Designing a helical minibinder against a Rhodospirillales STAS domain

A binder for this site on a STAS domain-containing protein from Rhodospirillales had to satisfy two kinds of chemistry. Greasy side chains and exposed glycines offered surface to bury, while nearby arginines, acids and hydroxyl groups needed either water or a polar partner. All structures and effects described here are a model's predictions, unverified by experiment.

The target sequence: MDYAFTTIEGCDGILLSGRCTYEDGTRFHDMLRDWDFAASPKVPIDLRFVTFIDSAAIGMMFILANRCREAGGHIIASGAAPHILRALRRAALDRYMEFR

The starting minibinder, 74 residues long: GSNKREMTEDELELFEEFLENFKKMKKFLRKHFGGGNPSIEKFLEEVKEAFFKNMAKNLDPEIAEELLREMRKV

Predicted structure:
């Protein structure tokens, strides 16, 4: 997995790419440490280039969603391929973030 | 009606998949950073806790306790 902090539709956001799996714990840890949750009420996440996500990575996505909500914001996740969207919805992540 | 319920087959399967993948993640991170690294151990517990809280949110308390017991084994 790779991540980048970038501008998405005029807001600071997160671009995720590649395979998001149990092997990516350090990258998720670094991303969560470095993101300023207090800076924006909206957190756009671009998922267009994510090719696979496993249940460990979904657990780490729950941390991201929880921290956004605690800061008074919300996540807008966009561009997920159908198989990625199915995995995220299976875990009920759509209760904690908006999918576009 | 109650907002509490039993796990569906899909949810049970997802929970089991998480336990398997979490064990792999634990081995992977401990191999890279050594066992007993406090920052890594704290992060691992945070991942487990986040997954458990979201899986248990609307479950019957007895089912949630069983889930918690299984999570503690990992």
């Amino acid at each position: 997995m790779d991540y980048a902090f970038t501008t998405i539709e005029g807001c600071d956001g997160i671009l995720l790419s590649g395979r998001c799996t149990y092997e990516d714990g350090t990258r998720f840890h670094d991303m969560l440490r470095d993101w300023d949750f207090a800076a924006s009420p909206k957190v756009p996440i671009d998922l267009r280039f994510v090719t696979f996500i496993d249940s460990a990575a979904i657990g780490m996505m729950f941390i991201l969603a929880n921290r956004c909500r605690e800061a008074g914001g919300h996540i807008i996740a966009s561009g997920a391929a159908p198989h990625i969207l199915r995995a995220l919805r299976r875990a009920a992540l759509d209760r904690y973030m908006e999918f576009r | 009606g109650s907002n509490k319920r039993e796990m569906t087959e899909d949810e049970l399967e997802l929970f089991e998949e998480f336990l398997e993948n979490f064990k792999k993640m634990k081995k992977f991170l401990r191999k890279h950073f050594g066992g007993g690294n406090p920052s890594i151990e704290k992060f691992l517990e945070e991942v487990k806790e986040a997954f458990f809280k979201n899986m248990a949110k609307n479950l019957d308390p007895e089912i949630a306790e069983e889930l918690l017991r299984e999570m503690r084994k990992v």

The binder's first helix ran from the target's Arg90 past Ser55 to Tyr22 and Thr26. Its second helix covered the target's Met60, Phe62 and Ile63. Every edit was made to the binder, and each mutant was built from and compared with the running best.

The first mutant had leucine in place of Phe28, histidine in place of Leu29 and methionine in place of Phe43. It was predicted to be neutral. Leu28 still touched the target's Glu23, while His29 found no steady partner. The flexible Met43 traded the target's Met60 and Ile63 for its Phe28 and Leu32, perhaps an even exchange of nonpolar surface.

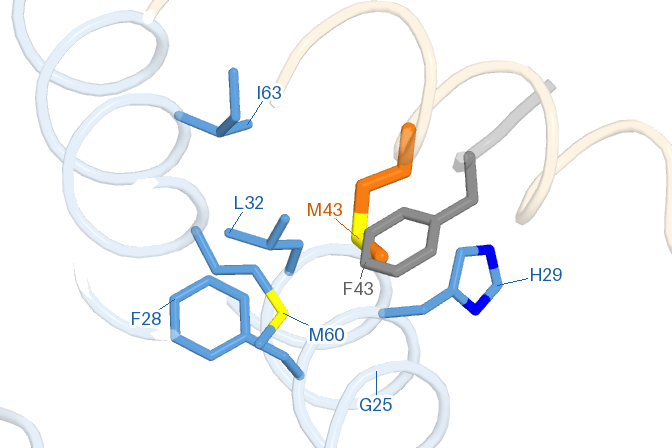
Methionine in place of Phe43 near the target's Phe28, Leu32, Met60 and Ile63, with the old side chain gray, the new one orange and target residues blue. Only one of the repeated predictions is pictured each time, with dashes for its possible hydrogen bonds; the text follows the consensus of the predictions, so the two can differ.

Phenylalanine in place of Leu14, with isoleucine in place of Met25, was expected to reduce affinity greatly. Leu14 had rested on the target's Arg90 and Ala91, and Met25 on its Tyr22 and Met60. A bulky ring or a branch near the backbone may have fitted poorly, but the model could not place this mutant reliably.

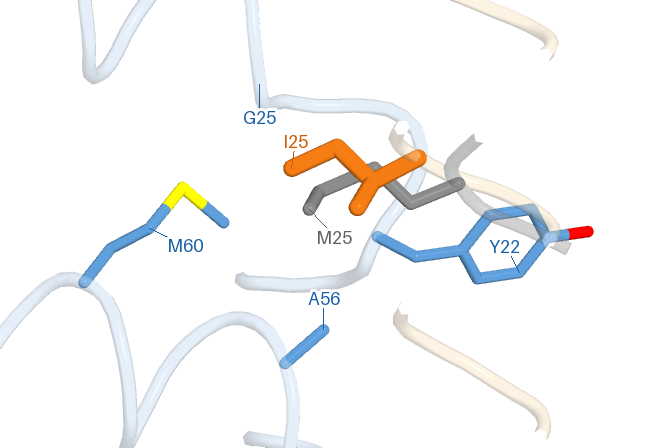
Isoleucine in place of Met25, with the target's Tyr22 and Met60.

Next came arginine in place of Glu17, phenylalanine in place of Leu29 and glutamine in place of Glu46, which the calculation strongly disfavored. The glutamates had formed salt bridges with the target's Arg90 and Arg67, respectively. Both bridges vanished, and Arg17 put a positive charge beside Arg90, probably outweighing Phe29's added contact with the target's Thr26.

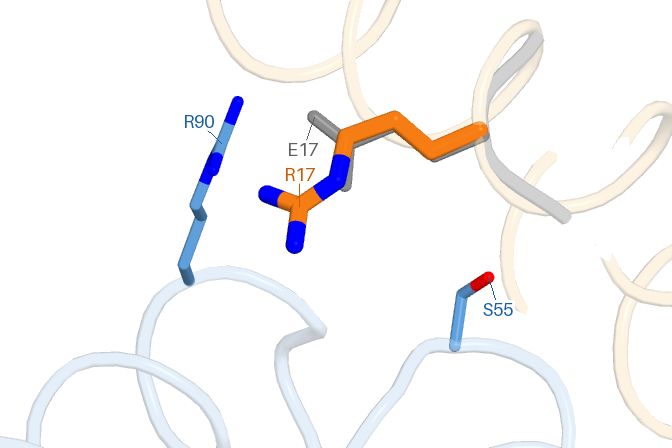
Arginine in place of Glu17, with the target's Ser55 and Arg90.

With aspartate in place of Asn21, histidine in place of Phe28 and alanine in place of Lys57, the binder was about as likely to bind, by the model. Asp21 and His28 gained hydrogen bonds to the target's backbone at Ser55 and Glu23, respectively. However, Asp21 sat near the target's Asp54, where repulsion may have offset the gain. Position 57 remained marginal.

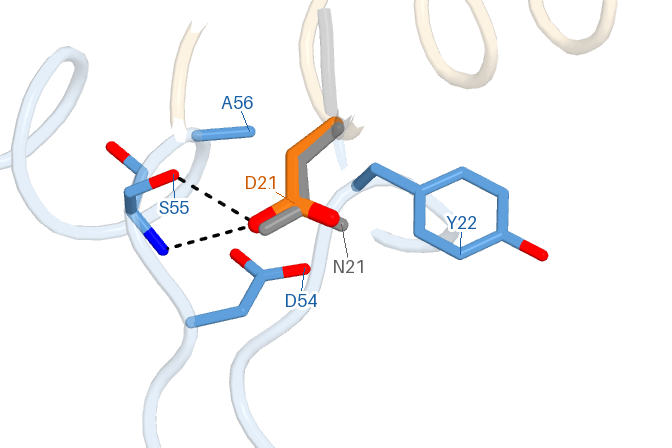
Aspartate in place of Asn21, with the target's Asp54, Ser55 and Ala56.

Histidine in place of both Phe28 and Phe33, with glutamate in place of Lys57, was expected to enhance affinity. His33 hydrogen-bonded to the target's Thr26, which phenylalanine could only lean on. Glu57 bonded to the target's Tyr96, which lysine had merely grazed, and His28 stayed against the target's Glu23. Pairing those hydroxyl groups plausibly helped, though no edit was tested alone. All three were carried into the new running best.

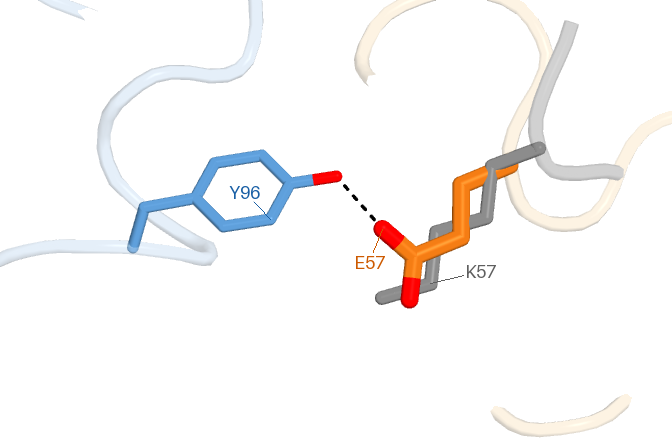
Glutamate in place of Lys57, with the target's Tyr96.

A mutant with proline in place of Lys24, alanine in place of Ser39 and threonine in place of Asn54 was predicted to be highly deleterious. Position 39 lost its hydrogen bond to the target's His29, and position 54 its bonds to the target's Asn66 and Tyr96. Pro24 still touched the target's Tyr22, but proline lacks a backbone amide hydrogen and may have disturbed the helix.

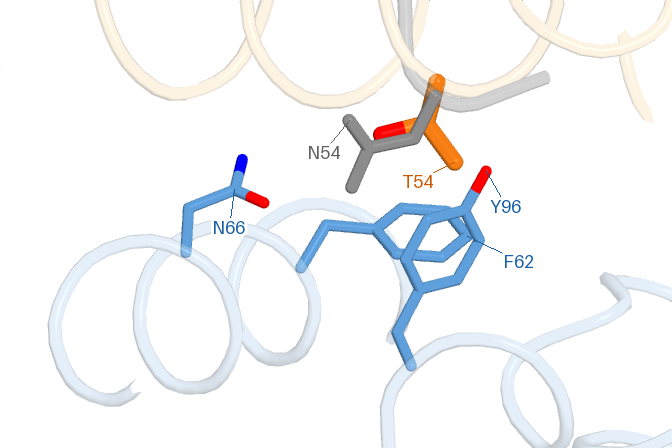
Threonine in place of Asn54, with the target's Phe62, Asn66 and Tyr96.

Aspartate in place of Glu17, histidine in place of Met25 and phenylalanine in place of Leu29 made the binder much less likely to bind, by the model. The shorter Asp17 bonded to the target's Ser55 but no longer bridged to Arg90. His25 gained a bond to the backbone of the target's Tyr22 while leaving Met60, and Phe29 lost the target's Gly25 and Thr26. The new hydrogen bonds apparently could not repay these losses.

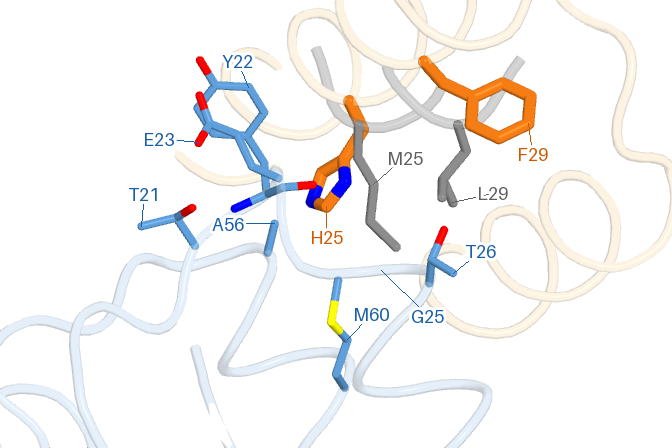
Histidine in place of Met25 and phenylalanine in place of Leu29, with the target's Tyr22, Gly25, Thr26 and Met60.

Glutamine in place of Leu14, tryptophan in place of Lys24 and valine in place of Phe43 were together heavily disfavored by the calculation. No trustworthy binding arrangement emerged, so explanations were tentative. Valine was probably too short to span the target's surface from Phe28 to Ile63, and glutamine made a nonpolar contact point polar.

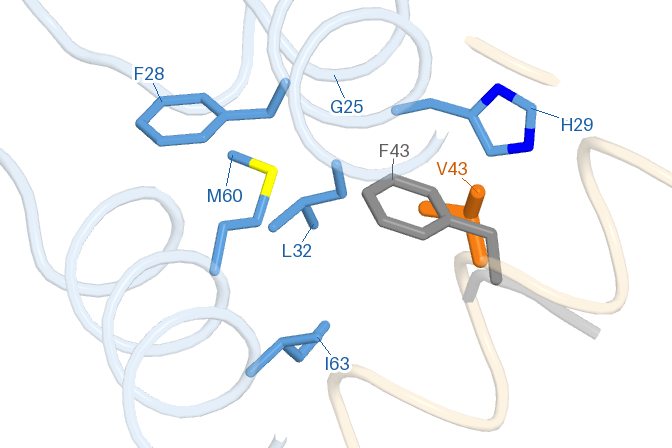
Valine in place of Phe43, laid onto the earlier design's pose, with the target's Phe28, His29, Met60 and Ile63.

Aspartate in place of Asn21, paired with phenylalanine in place of Met55, was expected to leave affinity essentially unchanged. Asp21 again combined an extra hydrogen bond with a nearby like charge. Methionine had touched the target's Phe62 and Ala91, whereas Phe55 made no lasting contact here.

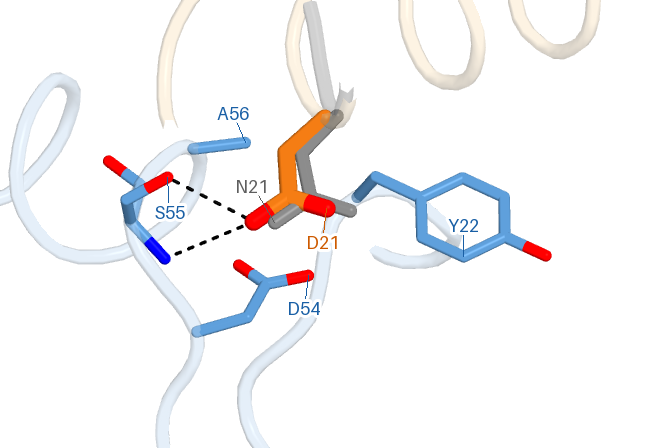
Aspartate in place of Asn21, with the target's Tyr22, Asp54 and Ser55.

The calculation was indifferent to asparagine in place of Gly1 and lysine in place of Glu16. Neither position engaged the target steadily, before or after. Elsewhere, the binder's Glu57 gained a salt bridge to the target's Arg95, while its Asn54 and Met55 lost contacts.

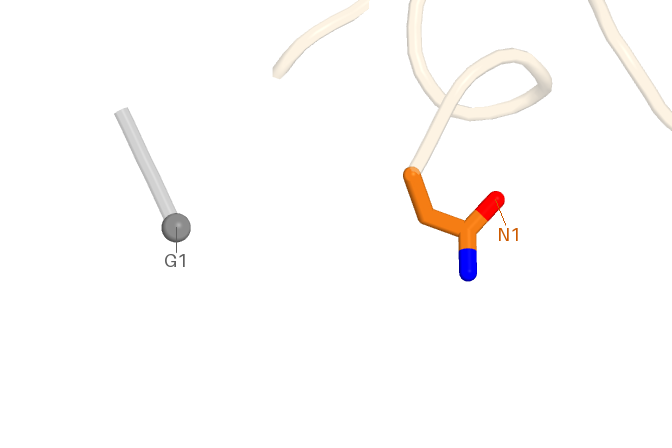
Asparagine in place of Gly1, with the old binder laid onto the new pose and no target residue close enough to draw.

Another mutant combined aspartate in place of Asn21, lysine in place of Pro38 and glycine in place of Asn54, and was predicted to be neutral. Asp21 behaved as before, and position 38 stayed off the interface. Gly54 kept only a backbone hydrogen bond to the target's Tyr96. The asparagine side chain thus seemed dispensable, and its loss was unlikely to explain the earlier proline-containing mutant by itself.

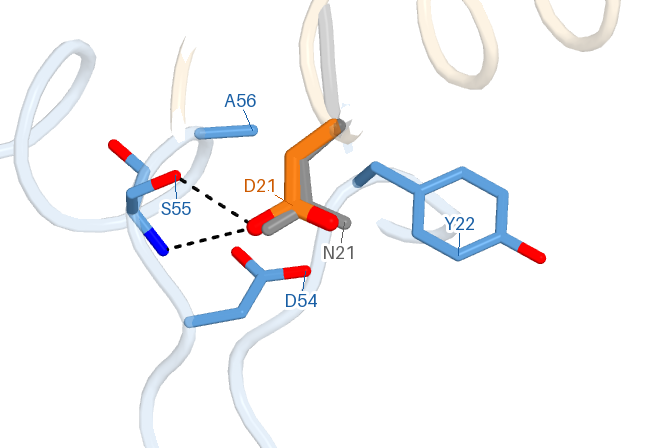
Aspartate in place of Asn21, with the target's Asp54, Ser55 and Ala56.

Phenylalanine in place of Glu17 and leucine in place of Glu57 were expected to reduce affinity. Phe17 kept the backbone bond to the target's Ser55 but could not bridge to Arg90. Leu57 left the target's Tyr96 for Arg95. The binder's Asp10 now paired with Arg90, which may have softened the loss.

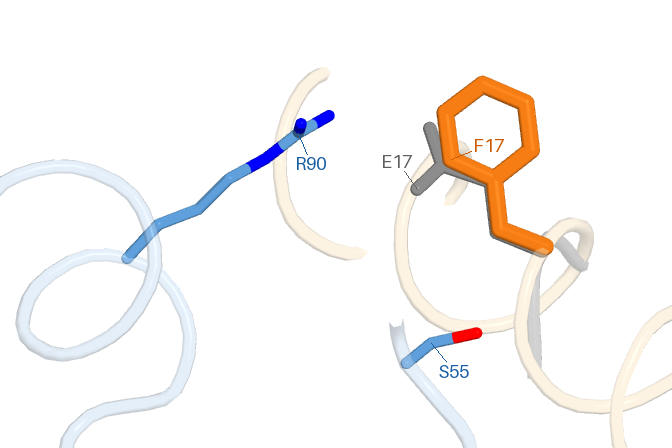
Phenylalanine in place of Glu17, with the target's Ser55 and Arg90.

Aspartate in place of Asn21, alongside lysine in place of His32, left the binder no more or less likely to bind, by the model. Asp21 once more bonded to the target's Ser55 while facing the negative charge of Asp54. Both residues at position 32 only brushed the target's Thr26.

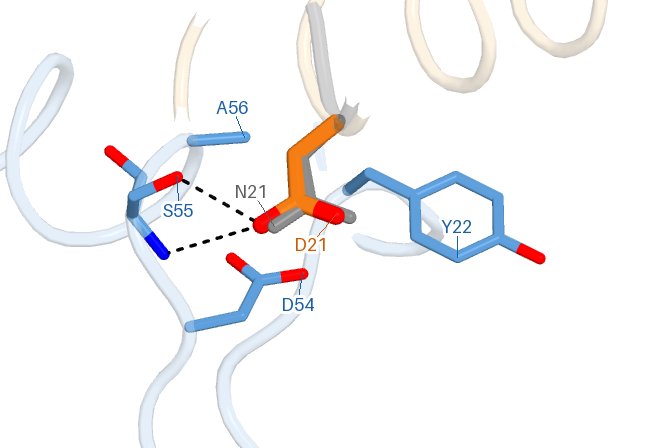
Aspartate in place of Asn21, with the target's Tyr22, Asp54 and Ser55.

Tyrosine in place of both Glu17 and His33, with glutamine in place of Ser39, was predicted to be severely deleterious. The salt bridge to the target's Arg90 disappeared, as did the hydrogen bonds to its Thr26 and His29. The larger replacements could form hydrogen bonds in principle, but presumably held their polar groups in unsuitable places.

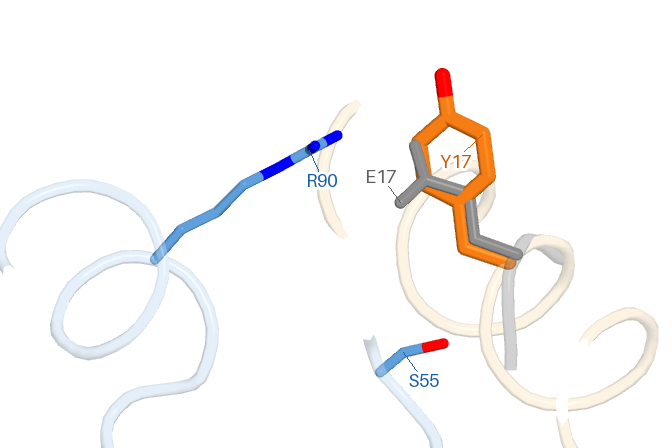
Tyrosine in place of Glu17, with the target's Ser55 and Arg90.

The calculation disfavored aspartate in place of Glu17 combined with leucine in place of Phe51. Asp17 again missed the target's Arg90, suggesting that reach mattered as well as charge. The smaller Leu51 kept the target's Phe62 but gave up Ile58 and Gly59.

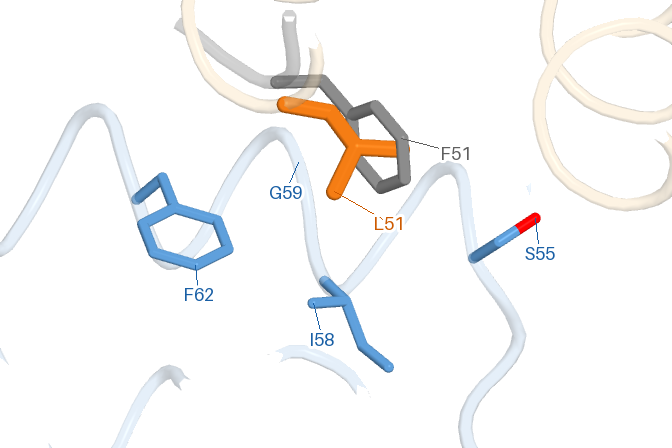
Leucine in place of Phe51, with the target's Ile58, Gly59 and Phe62.

Phenylalanine in place of both Met55 and Leu59 was predicted to be beneficial, and both edits entered the running best. This time Phe55 lay against the target's Phe62 and Ala91, as methionine had. The binder's Asn58 took over from Glu57 in bonding to the target's Tyr96. Position 59, in a loop, had no steady target contact either way. Since Phe55 had appeared in a neutral mutant, Phe59 may have helped to seat it, but the contacts did not fully explain the gain.

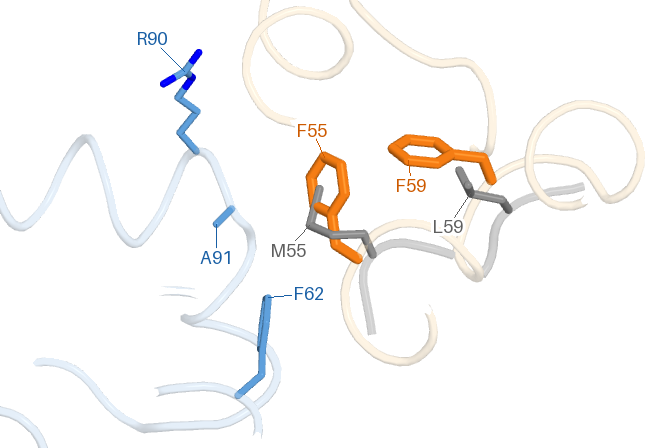
Phenylalanine in place of Met55 and Leu59, with the target's Phe62, Arg90 and Ala91.

Lysine in place of His32, with glutamate in place of both Ser39 and Arg69, was expected to have little effect on affinity. Glu39 preserved the hydrogen bond to the target's His29, which alanine and glutamine had lost. Lys32 only skimmed the target's Thr26, and position 69 stayed clear of the interface.

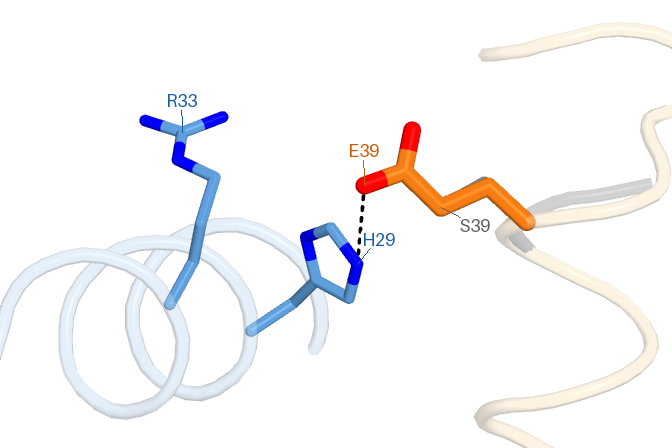
Glutamate in place of Ser39, with the target's His29 and Arg33.

The overall best design carried His28, His33, Phe55, Glu57 and Phe59. By the model, it was far more likely to bind than the start, and its interface was predicted with confidence.

Its sequence: GSNKREMTEDELELFEEFLENFKKMKKHLRKHHGGGNPSIEKFLEEVKEAFFKNFAENFDPEIAEELLREMRKV

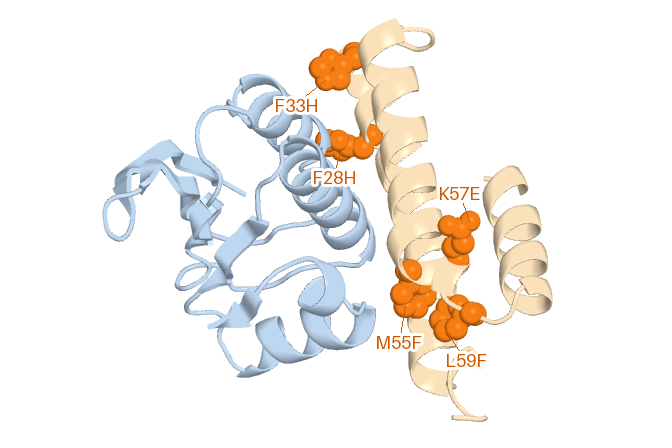
The final complex, with the target pale blue, the binder pale orange and side chains that differ from the start as orange spheres.

The predictions favored a nonpolar center built from the binder's Leu14, Phe18, Met25, Phe43, Val47, Phe51 and Phe55, covering the target's Ala56, Met60, Phe62, Ile63 and Ala91. Methionine was tolerated at binder position 43, but mutants that replaced Leu14 or Met25 fared badly.

Around that center, they favored acids facing the target's arginines, with the binder's Glu17 and Asp10 at Arg90 and Glu46 at Arg67. Every mutant lacking Glu17 was disfavored, although each carried other edits. The model also preferred hydrogen-bond partners for the target's polar groups: the binder's His33 for Thr26, serine or glutamate at position 39 for His29, and Glu57 or Asn58 for Tyr96.

The predictions argued against a positive charge facing the target's Arg90, an acid too short to reach it, proline in the middle of the first helix and smaller side chains in the nonpolar center. They showed no reward for an extra hydrogen bond that brought an acid close to the target's Asp54.